User: The target is the DNA-directed RNA polymerase subunit alpha C-terminal domain-containing protein from Morganella morganii.

Target sequence: MARFEILTRGDSFPEILELGLSVRAANCLKQAGIVTTGLLLKETEVNLLRIPGIGSQILREIIESIKPFGLKLKKDSNSE

Starting antibody Fv, numbered sequentially along each chain: VH: EVQLVESGGGVVQPGGSLRLSCAASGFTFSSYFMHWVRQAPGKGLEWVSVIYDEDSETYYADSVKGRFSISRDDSKNSLYLQMNSLRTEDTALYYCAKGIQGDDDVFLFLNFIMDVWGQGTTVTVSS VL: QSVLTQPPSASGTPGQRVTISCSGSSSNIGYFGVNWYQQLPGTAPKLLIYSNNQRPSGVPDRFSGSKSGTSASLAISGLQSEDEADYYCAAFDVGARVVFGGGTKLTVL

Predicted starting complex, target first:
């Protein structure tokens, strides 16, 4: 399927360093093991806020960095 | 079965305003990104604007930014384009179009593939 | 000029194979792939190919697409008179959201 093919091609995603994140935001993601854009896209806002050093300011930075590439974080489902 | 029908085109003078409508049927309108695309007489396609599904986030081509406003009314299955400060270069056939994918996908860029188009409504801006 | 570059015209005779090129950049075709629209004379555009090489239901398999890096190609095999139309490549773009090529007018001789 075309969606699956796009997802699995490494050269079809911007590298995480191409997102233009601050050093602080990039380090928080790296320390949490989120070292690729593909891994970042598996996260929800709630899950990112649980990462040490990621508060609302850095979360907004992350969301705004992926938006130009037509990407968003996974939506939180009902908490249960 | 999916249908999009544009209306509201007409002849206006430069500096005037028009409001276009697009009536949608045959699909769950509220689930899809909706687009406006225009085509000047004898010219190619030019993307104008998009409105997202649930959050109604909007984007515009630079050529219309600040002058045009896209909106939707999901209870009426309707898409709108408010065009203000019209210029002669806005003269075109205006199409509404439906994004191919209608869900909360992480890959939003897929919603910019337009699988169903209306037949268009003509806007003429002349003195 | 158009962000995506297409030849302004192409031609062929019935039964031939014709290709239409589309050239873009990393910010559009490179990251996001290409889509193709067919516009028959006097009609609205119709989605012909999406995500480089996927055909919507109802599009004959003599239409095919490909992508290499930042360039794309639409191929039409077994050319028929009803294929005479304008063909547009399109892509999502980081800055511009949606970009189109200038269109290729295909004439069937």
């Amino acid at each position: 399927m075309a969606r699956f093919e796009i997802l699995t091609r490494g050269d079809s995603f911007p590298e995480i360093l191409e997102l233009g994140l601050s050093v602080r935001a990039a380090n928080c993601l790296k320390q949490a093991g989120i070292v690729t854009t593909g891994l970042l896209l598996k996260e929800t806002e709630v899950n990112l806020l649980r990462i040490p050093g990621i508060g609302s300011q850095i979360l907004r930075e992350i969301i705004e960095s992926i938006k130009p590439f037509g990407l968003k974080l996974k939506k939180d489902s009902n908490s249960e | 079965e999916v249908q999009l029908v544009e209306s509201g085109g007409g002849v206006v003078q430069p500096g005037g305003s028009l409001r276009l409508s697009c009536a949608a049927s045959g699909f769950t309108f509220s689930s899809y990104f909706m687009h406006w695309v225009r085509q000047a007489p004898g010219k190619g396609l030019e993307w104008v604007s998009v409105i997202y599904d649930e959050d109604s986030e909007t984007y515009y081509a630079d050529s219309v930014k600040g002058r045009f406003s896209i909106s939707r009314d999901d209870s009426k299955n309707s898409l709108y384009l408010q065009m203000n400060s019209l210029r002669t270069e806005d003269t075109a056939l205006y199409y509404c179009a439906k994004g191919i994918q209608g869900d909360d996908d992480v890959f939003l860029f897929l919603n910019f593939i337009m699988d169903v188009w209306g037949q268009g409504t003509t806007v003429t801006v002349s003195s | 000029q158009s962000v995506l570059t297409q030849p302004p015209s192409a031609s062929g005779t019935p039964g031939q194979r014709v290709t239409i090129s589309c050239s873009g950049s990393s910010s559009n075709i490179g990251y996001f792939g290409v889509n193709w629209y067919q516009q028959l004379p006097g009609t609205a555009p119709k989605l012909l190919i999406y995500s480089n090489n996927q055909r919507p239901s109802g599009v004959p398999d003599r239409f095919s697409g490909s992508k290499s890096g930042t360039s794309a190609s639409l191929a039409i095999s077994g050319l028929q008179s009803e294929d005479e139309a304008d063909y547009y490549c399109a892509a999502f773009d980081v800055g511009a959201r949606v970009v189109f090529g200038g269109g290729t007018k295909l004439t069937v001789l």

Expert: All structures and outcomes here are computed predictions, not experimental measurements.

User: VH Leu110 in CDR-H3 packs against target Arg3, and VL Phe92 in CDR-L3 against target Phe69 and Gly70. Say we introduce VH L110F + VL F92T. Predicted gain, loss, or no real change in binding?

Expert: A large predicted loss, with no reliable binding arrangement. Either crowding at VH 110 or losing the ring at VL 92 could be responsible.

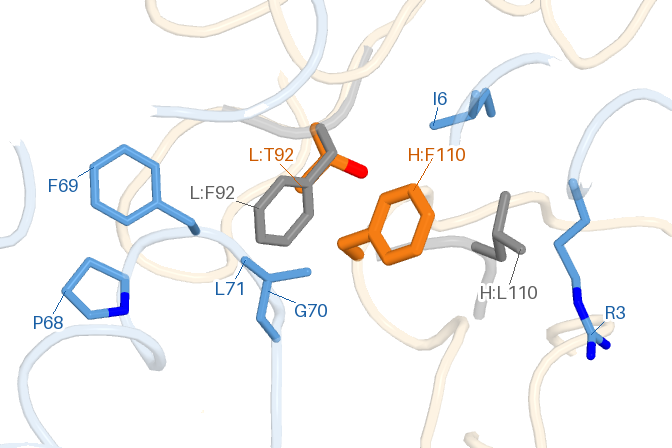
VH L110F + VL F92T on the earlier pose near target Arg3, Phe69 and Gly70, with old side chains gray, new ones orange and target residues blue. These views use one predicted model apiece and draw its polar contacts as dashes; some don't hold up in repeat predictions, and the text doesn't count them.

User: VH Phe107 in CDR-H3 touches target Leu7, Phe13 and Leu71; VL Gly33 in CDR-L1 has no steady contact. Is the interaction likely to be reinforced by VH F107Y + VL G33N?

Expert: Yes, likely reinforced, making this the running best. VH Tyr107 trades target Leu7 for Leu41. VL Asn33 hydrogen-bonds to target Asp11 and the backbone of Arg9 and Asp11, while VL Tyr31 gains a backbone hydrogen bond with target Ser12. Either substitution could contribute.

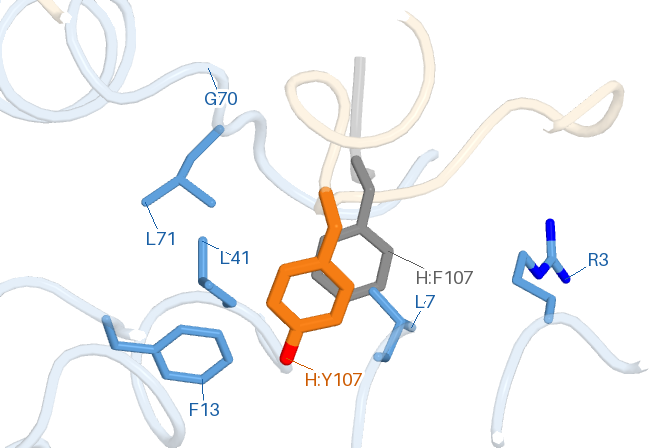
VH F107Y near target Leu7, Phe13, Leu41 and Leu71.

User: VL Tyr31 also packs against target Pro14, Glu18 and Phe69, and hydrogen-bonds to Glu18. What happens to predicted binding in VL Y31A?

Expert: It likely drops sharply, leaving the complex uncertain. Alanine probably cannot replace the ring's packing or the hydroxyl's hydrogen bond.

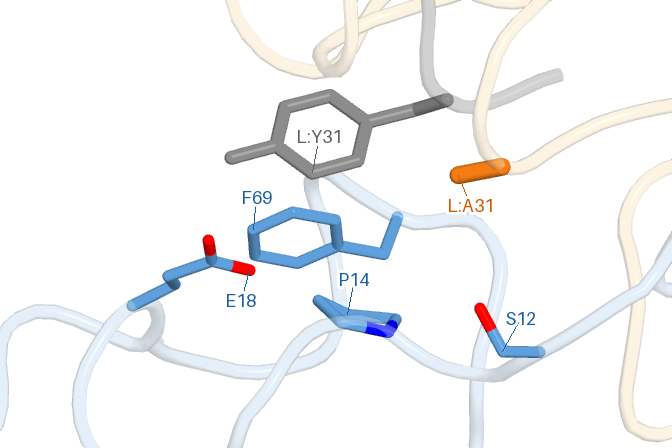
VL Y31A near target Ser12, Pro14, Glu18 and Phe69.

User: VH Leu108 contacts target Gly70 and Lys72, with a backbone hydrogen bond to Gly70. VL Val94 touches target Pro68 and Phe69. Evaluate the predicted effect of VH L108Q + VL V94F on affinity.

Expert: Predicted affinity decreases greatly. VL Phe94 keeps the same partners, but the binder shifts, and VH Gln108 bonds to target Lys72's backbone instead of Gly70's. VH Val106 loses its backbone bond to Lys72, and VH Asp55 replaces Asp104 in pairing with target Lys75. The disrupted backbone pairing may outweigh the new contacts.

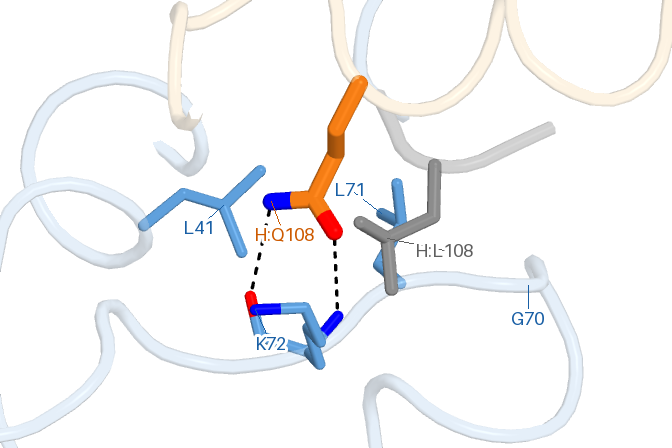
VH L108Q near target Gly70, Leu71 and Lys72, with the old binder laid onto the new pose.

User: VL Gly30 in CDR-L1 only grazes target Ser12. Is VL G30K predicted to bind more strongly than the running best?

Expert: No, much weaker in the prediction, with no dependable placement. The loop may need glycine's flexibility.

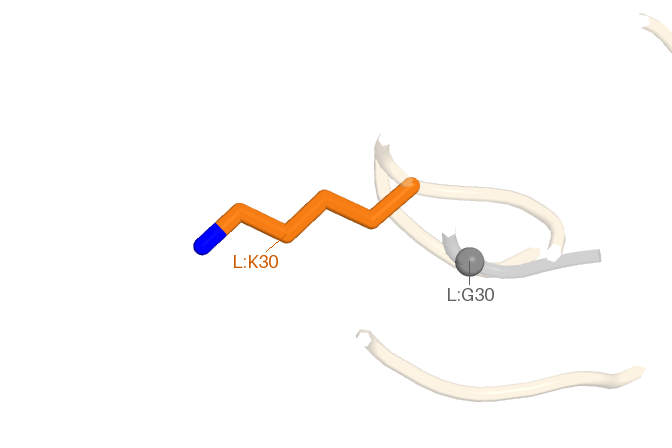
VL G30K, with no target residue close enough to draw.

User: VH Phe109 packs against target Asp11, Gly70 and Leu71, and shares a backbone hydrogen bond with Gly70. Imagine changing only VH F109K. How would predicted affinity compare?

Expert: Far lower, and the docking becomes uncertain. Despite the nearby aspartate, a flexible, charged lysine probably replaces the ring's packing poorly.

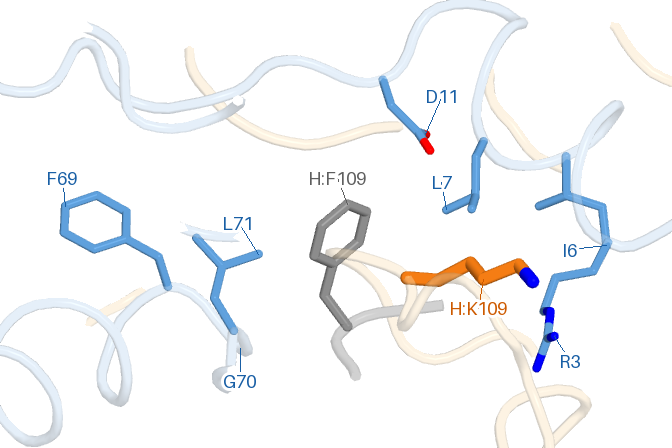
VH F109K on the earlier pose near target Asp11, Gly70 and Leu71.

User: VH Tyr107 sits against target Phe13, Leu41 and Leu71. Say we revert it with VH Y107F. Predicted gain, loss, or no real change?

Expert: A predicted loss. The phenylalanine keeps target Phe13 and Leu71 but exchanges Leu41 for Phe4 and Thr8. This isolates a benefit from tyrosine, whose hydroxyl may help position the ring.

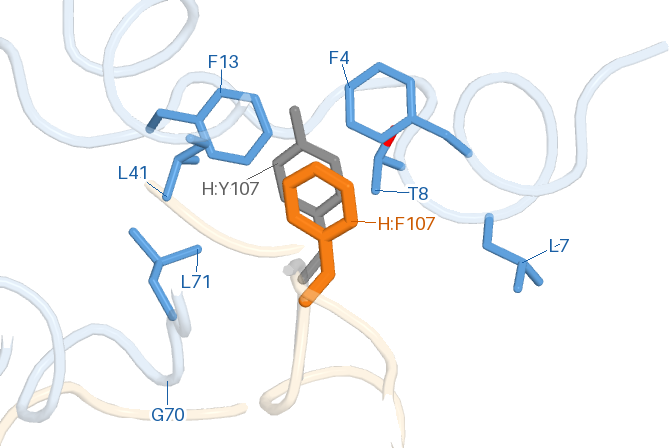
VH Y107F near target Phe4, Thr8, Phe13, Leu41 and Leu71.

User: VH Leu110 now rests against target Leu7. Is the interaction likely to be reinforced by VH L110G?

Expert: No, likely badly undermined, with no convincing complex. Glycine removes a hydrophobic contact and may loosen CDR-H3.

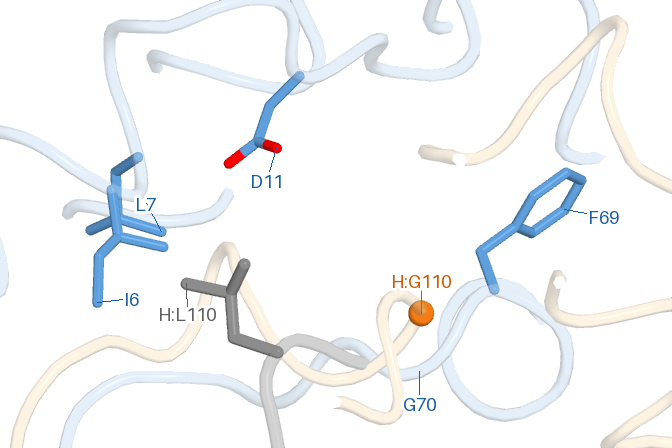
VH L110G on the earlier pose near target Ile6 and Leu7.

User: VH Asp53 in CDR-H2 makes no steady target contact. What happens to predicted binding in VH D53N?

Expert: It likely goes up, and this mutant becomes the running best. VH Asn53 makes no steady contact either, and VH Val106 loses target Leu41, so the contacts do not explain the gain.

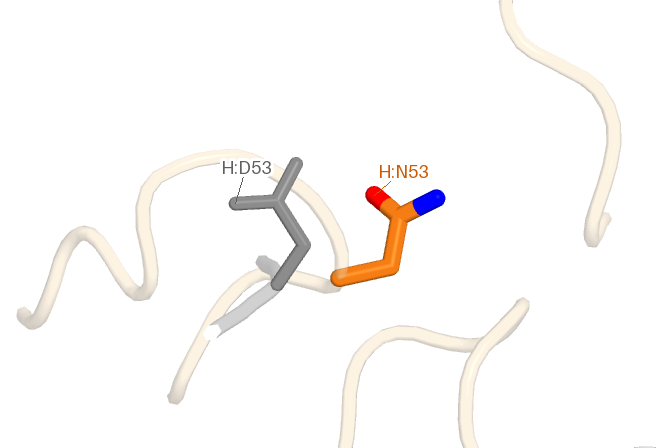
VH D53N, with no target residue close enough to draw.

User: VH Asp115 in CDR-H3 also lacks a steady contact. Evaluate the predicted effect of VH D115F on affinity.

Expert: Predicted affinity decreases steeply, and the binder has no reliable placement. The aspartate may support the base of the loop.

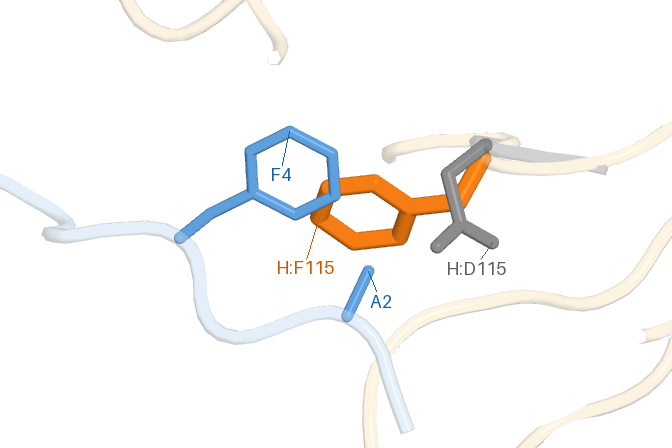
VH D115F on the earlier pose near target Ala2 and Phe4.

User: With VH Asn53 in place, VL Gly30 has no steady contact. Is VL G30K now predicted to bind more strongly than the running best?

Expert: No, weaker in the prediction, though less severely than before. VL Lys30 only brushes target Ser12 and Glu18, VL Tyr31 stops packing against Glu18, and VH Val106 trades target Lys72 for Leu41. A long side chain may disturb the neighboring tyrosine.

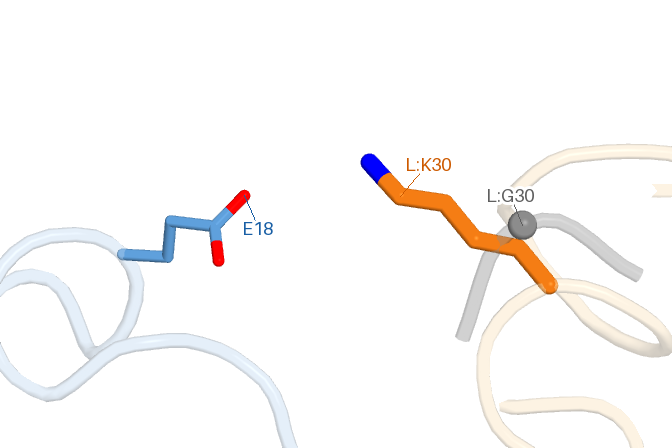
VL G30K near target Glu18.

User: VH Leu110 now touches target Thr8, and VL Asn33 just grazes target Leu7. Imagine changing only VH L110I + VL N33D. How would predicted affinity compare?

Expert: Far lower, with no trustworthy complex. Isoleucine's branching may fit poorly, or the new aspartate may repel target Asp11; this mutant cannot separate the two.

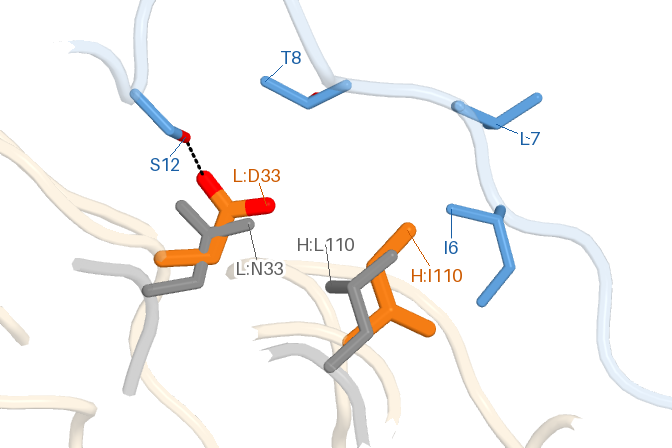
VH L110I + VL N33D near target Leu7, Thr8 and Ser12.

User: VH Phe109 still contacts target Gly70 and Leu71. Say we introduce VH F109L. Predicted gain, loss, or no real change?

Expert: A large predicted loss, with the docking unresolved. Since leucine fares badly like lysine, the site probably needs a flat aromatic ring beyond mere hydrophobicity.

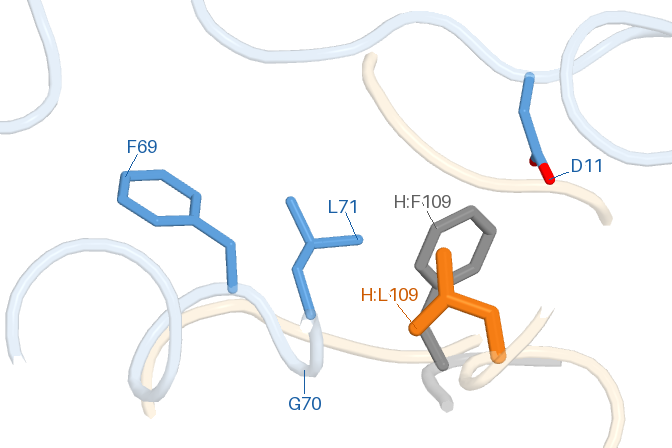
VH F109L near target Phe69, Gly70 and Leu71.

User: VH Tyr107 now packs against target Thr8, Phe13 and Leu71. Is the interaction likely to be reinforced by VH Y107W?

Expert: No, likely undermined. VH Trp107 touches target Phe13, Leu41 and Leu71, while VH Val106 trades target Lys72 for Leu41. With phenylalanine also weaker, tyrosine's combination of size and hydroxyl seems to fit best.

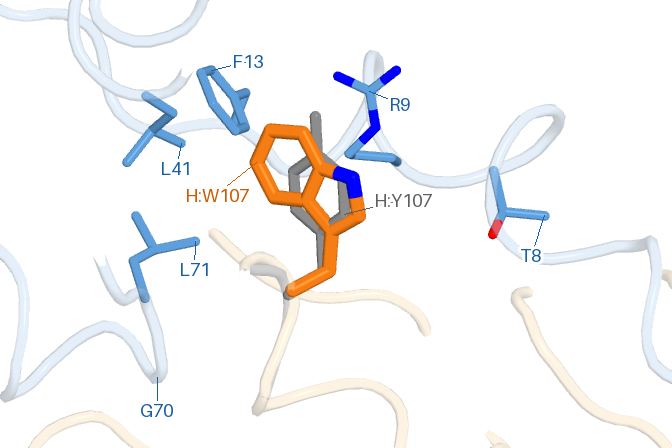
VH Y107W near target Thr8, Phe13, Leu41 and Leu71.

User: VL Ala96 in CDR-L3 has no steady contact. What happens to predicted binding in VL A96P?

Expert: It likely goes up, giving a new running best. VL Pro96 packs against target Pro68, and VL Gly95 bonds to that residue's backbone, replacing contacts from VL Arg97. Target Leu71 now meets VH Leu108 instead of Tyr107. Proline may hold CDR-L3 in a suitable turn.

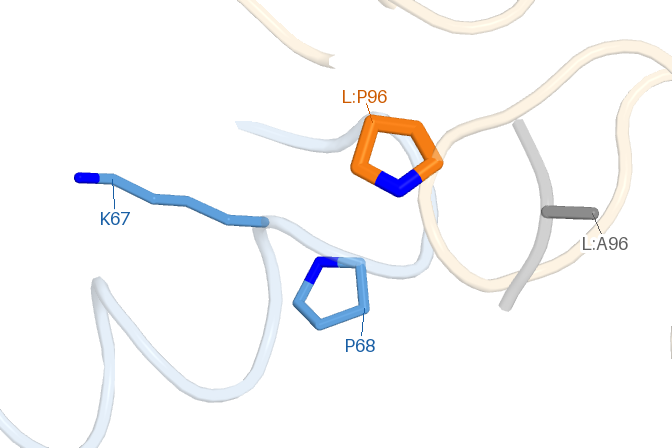
VL A96P near target Lys67 and Pro68, with the old binder laid onto the new pose.

User: VL Phe32 packs against target Phe69, and VL Gly95 makes that backbone bond. Evaluate the predicted effect of VL F32W + VL G95N on affinity.

Expert: Predicted affinity decreases greatly, and the binder shifts. VL Trp32 keeps target Phe69, but VL Asn95 loses the bond to Pro68. The turn may need glycine, though the bulkier tryptophan could also be responsible.

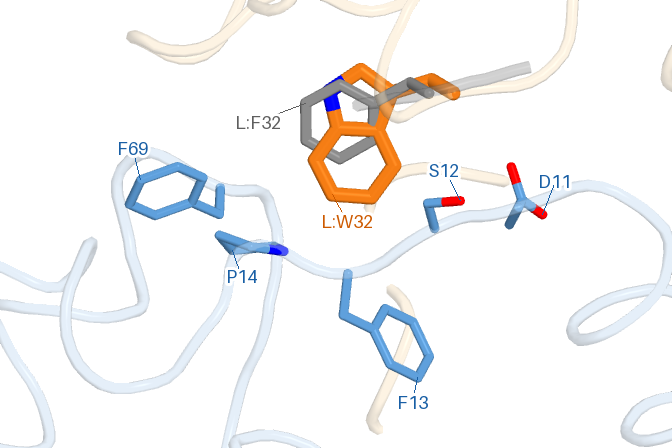
VL F32W near target Phe13, Pro14 and Phe69.

User: VL Asp93 in CDR-L3 scarcely reaches target Pro68. Is VL D93E predicted to bind more strongly than the running best?

Expert: No, equivalent in the prediction, so aspartate stays. The glutamate is just as peripheral and keeps the charge, which probably explains the tolerance. VH Leu110 picks up target Ile6 without evident benefit.

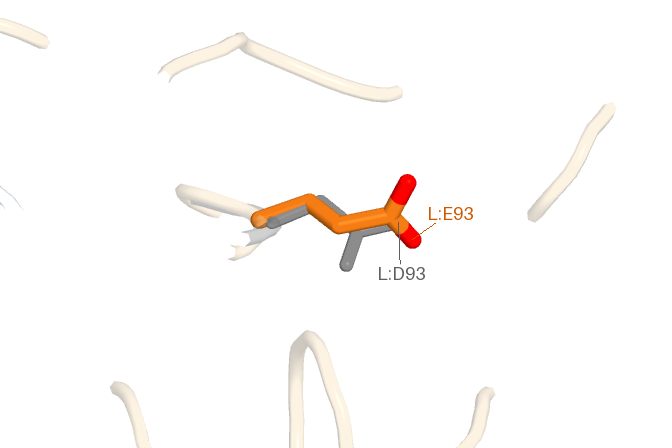
VL D93E, with no target residue close enough to draw.

User: VH Ile100 in CDR-H3 grazes target Arg3, and VL Gly30 has no steady contact. Imagine changing only VH I100S + VL G30R. How would predicted affinity compare?

Expert: Far lower. VL Arg30 forms a salt bridge with target Glu18 and VL Asn33 bonds to target Asp11, but VH Ser100 makes no steady contact. The binder shifts, and VH Val106 loses target Lys72 and Lys74. Either substitution could be distorting its loop.

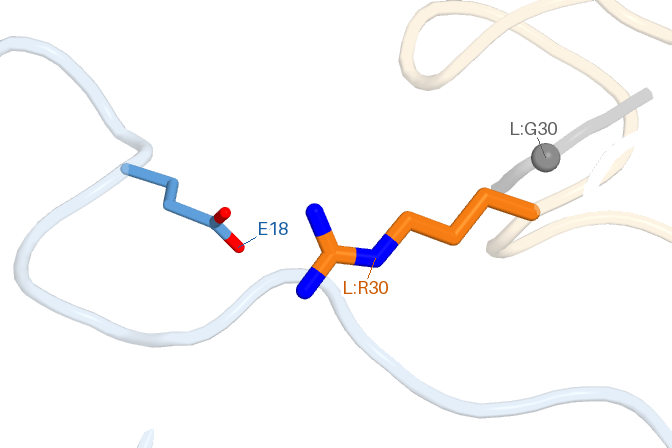
VL G30R near target Glu18.

User: Which design comes out best overall?

Expert: The one carrying VH D53N + VH F107Y + VL G33N + VL A96P, predicted to bind far better than the start, with a confidently modelled interface: VH: EVQLVESGGGVVQPGGSLRLSCAASGFTFSSYFMHWVRQAPGKGLEWVSVIYNEDSETYYADSVKGRFSISRDDSKNSLYLQMNSLRTEDTALYYCAKGIQGDDDVYLFLNFIMDVWGQGTTVTVSS VL: QSVLTQPPSASGTPGQRVTISCSGSSSNIGYFNVNWYQQLPGTAPKLLIYSNNQRPSGVPDRFSGSKSGTSASLAISGLQSEDEADYYCAAFDVGPRVVFGGGTKLTVL

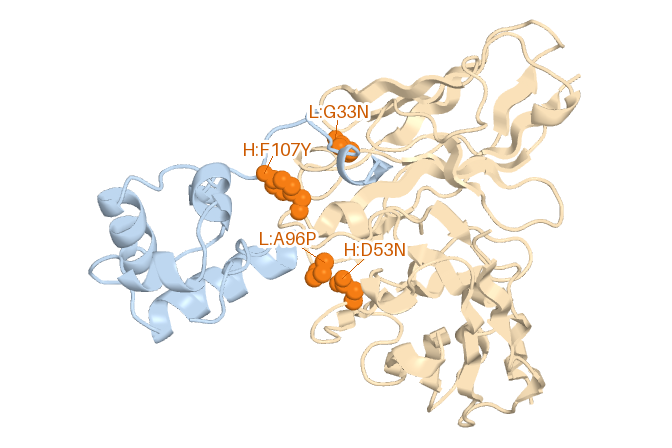
The final complex, with the target pale blue, the binder pale orange and side chains that differ from the start as orange spheres.

User: What does this target want from a binder?

Expert: The predictions favor a hydrophobic CDR-H3 whose backbone pairs with target Gly70 and Lys72 through VH Val106, Leu108 and Phe109. They prefer tyrosine at VH 107 against target Phe13 and Leu41, phenylalanine at VH 109 against Gly70 and Leu71, and leucine at VH 110 beside Leu7. Acidic VH Glu54, Glu57 and Asp104 meet target Lys67, Lys72 and Lys75, though their importance is untested.

They also favor VL Tyr31 against target Pro14 and Glu18, and VL Pro96 against Pro68. VL Phe32, Phe92 and Val94 cover target Phe69, and VL Gly95 bonds to Pro68's backbone; these, like VL Asn33, are never varied alone.

Away from direct contact, the predictions favor VH Asn53, VH Asp115 and VL Gly30. They argue against long basic side chains at VL 30, stripping the rings from VL 31 or VH 109, and gaining new contacts at the expense of the backbone pairing.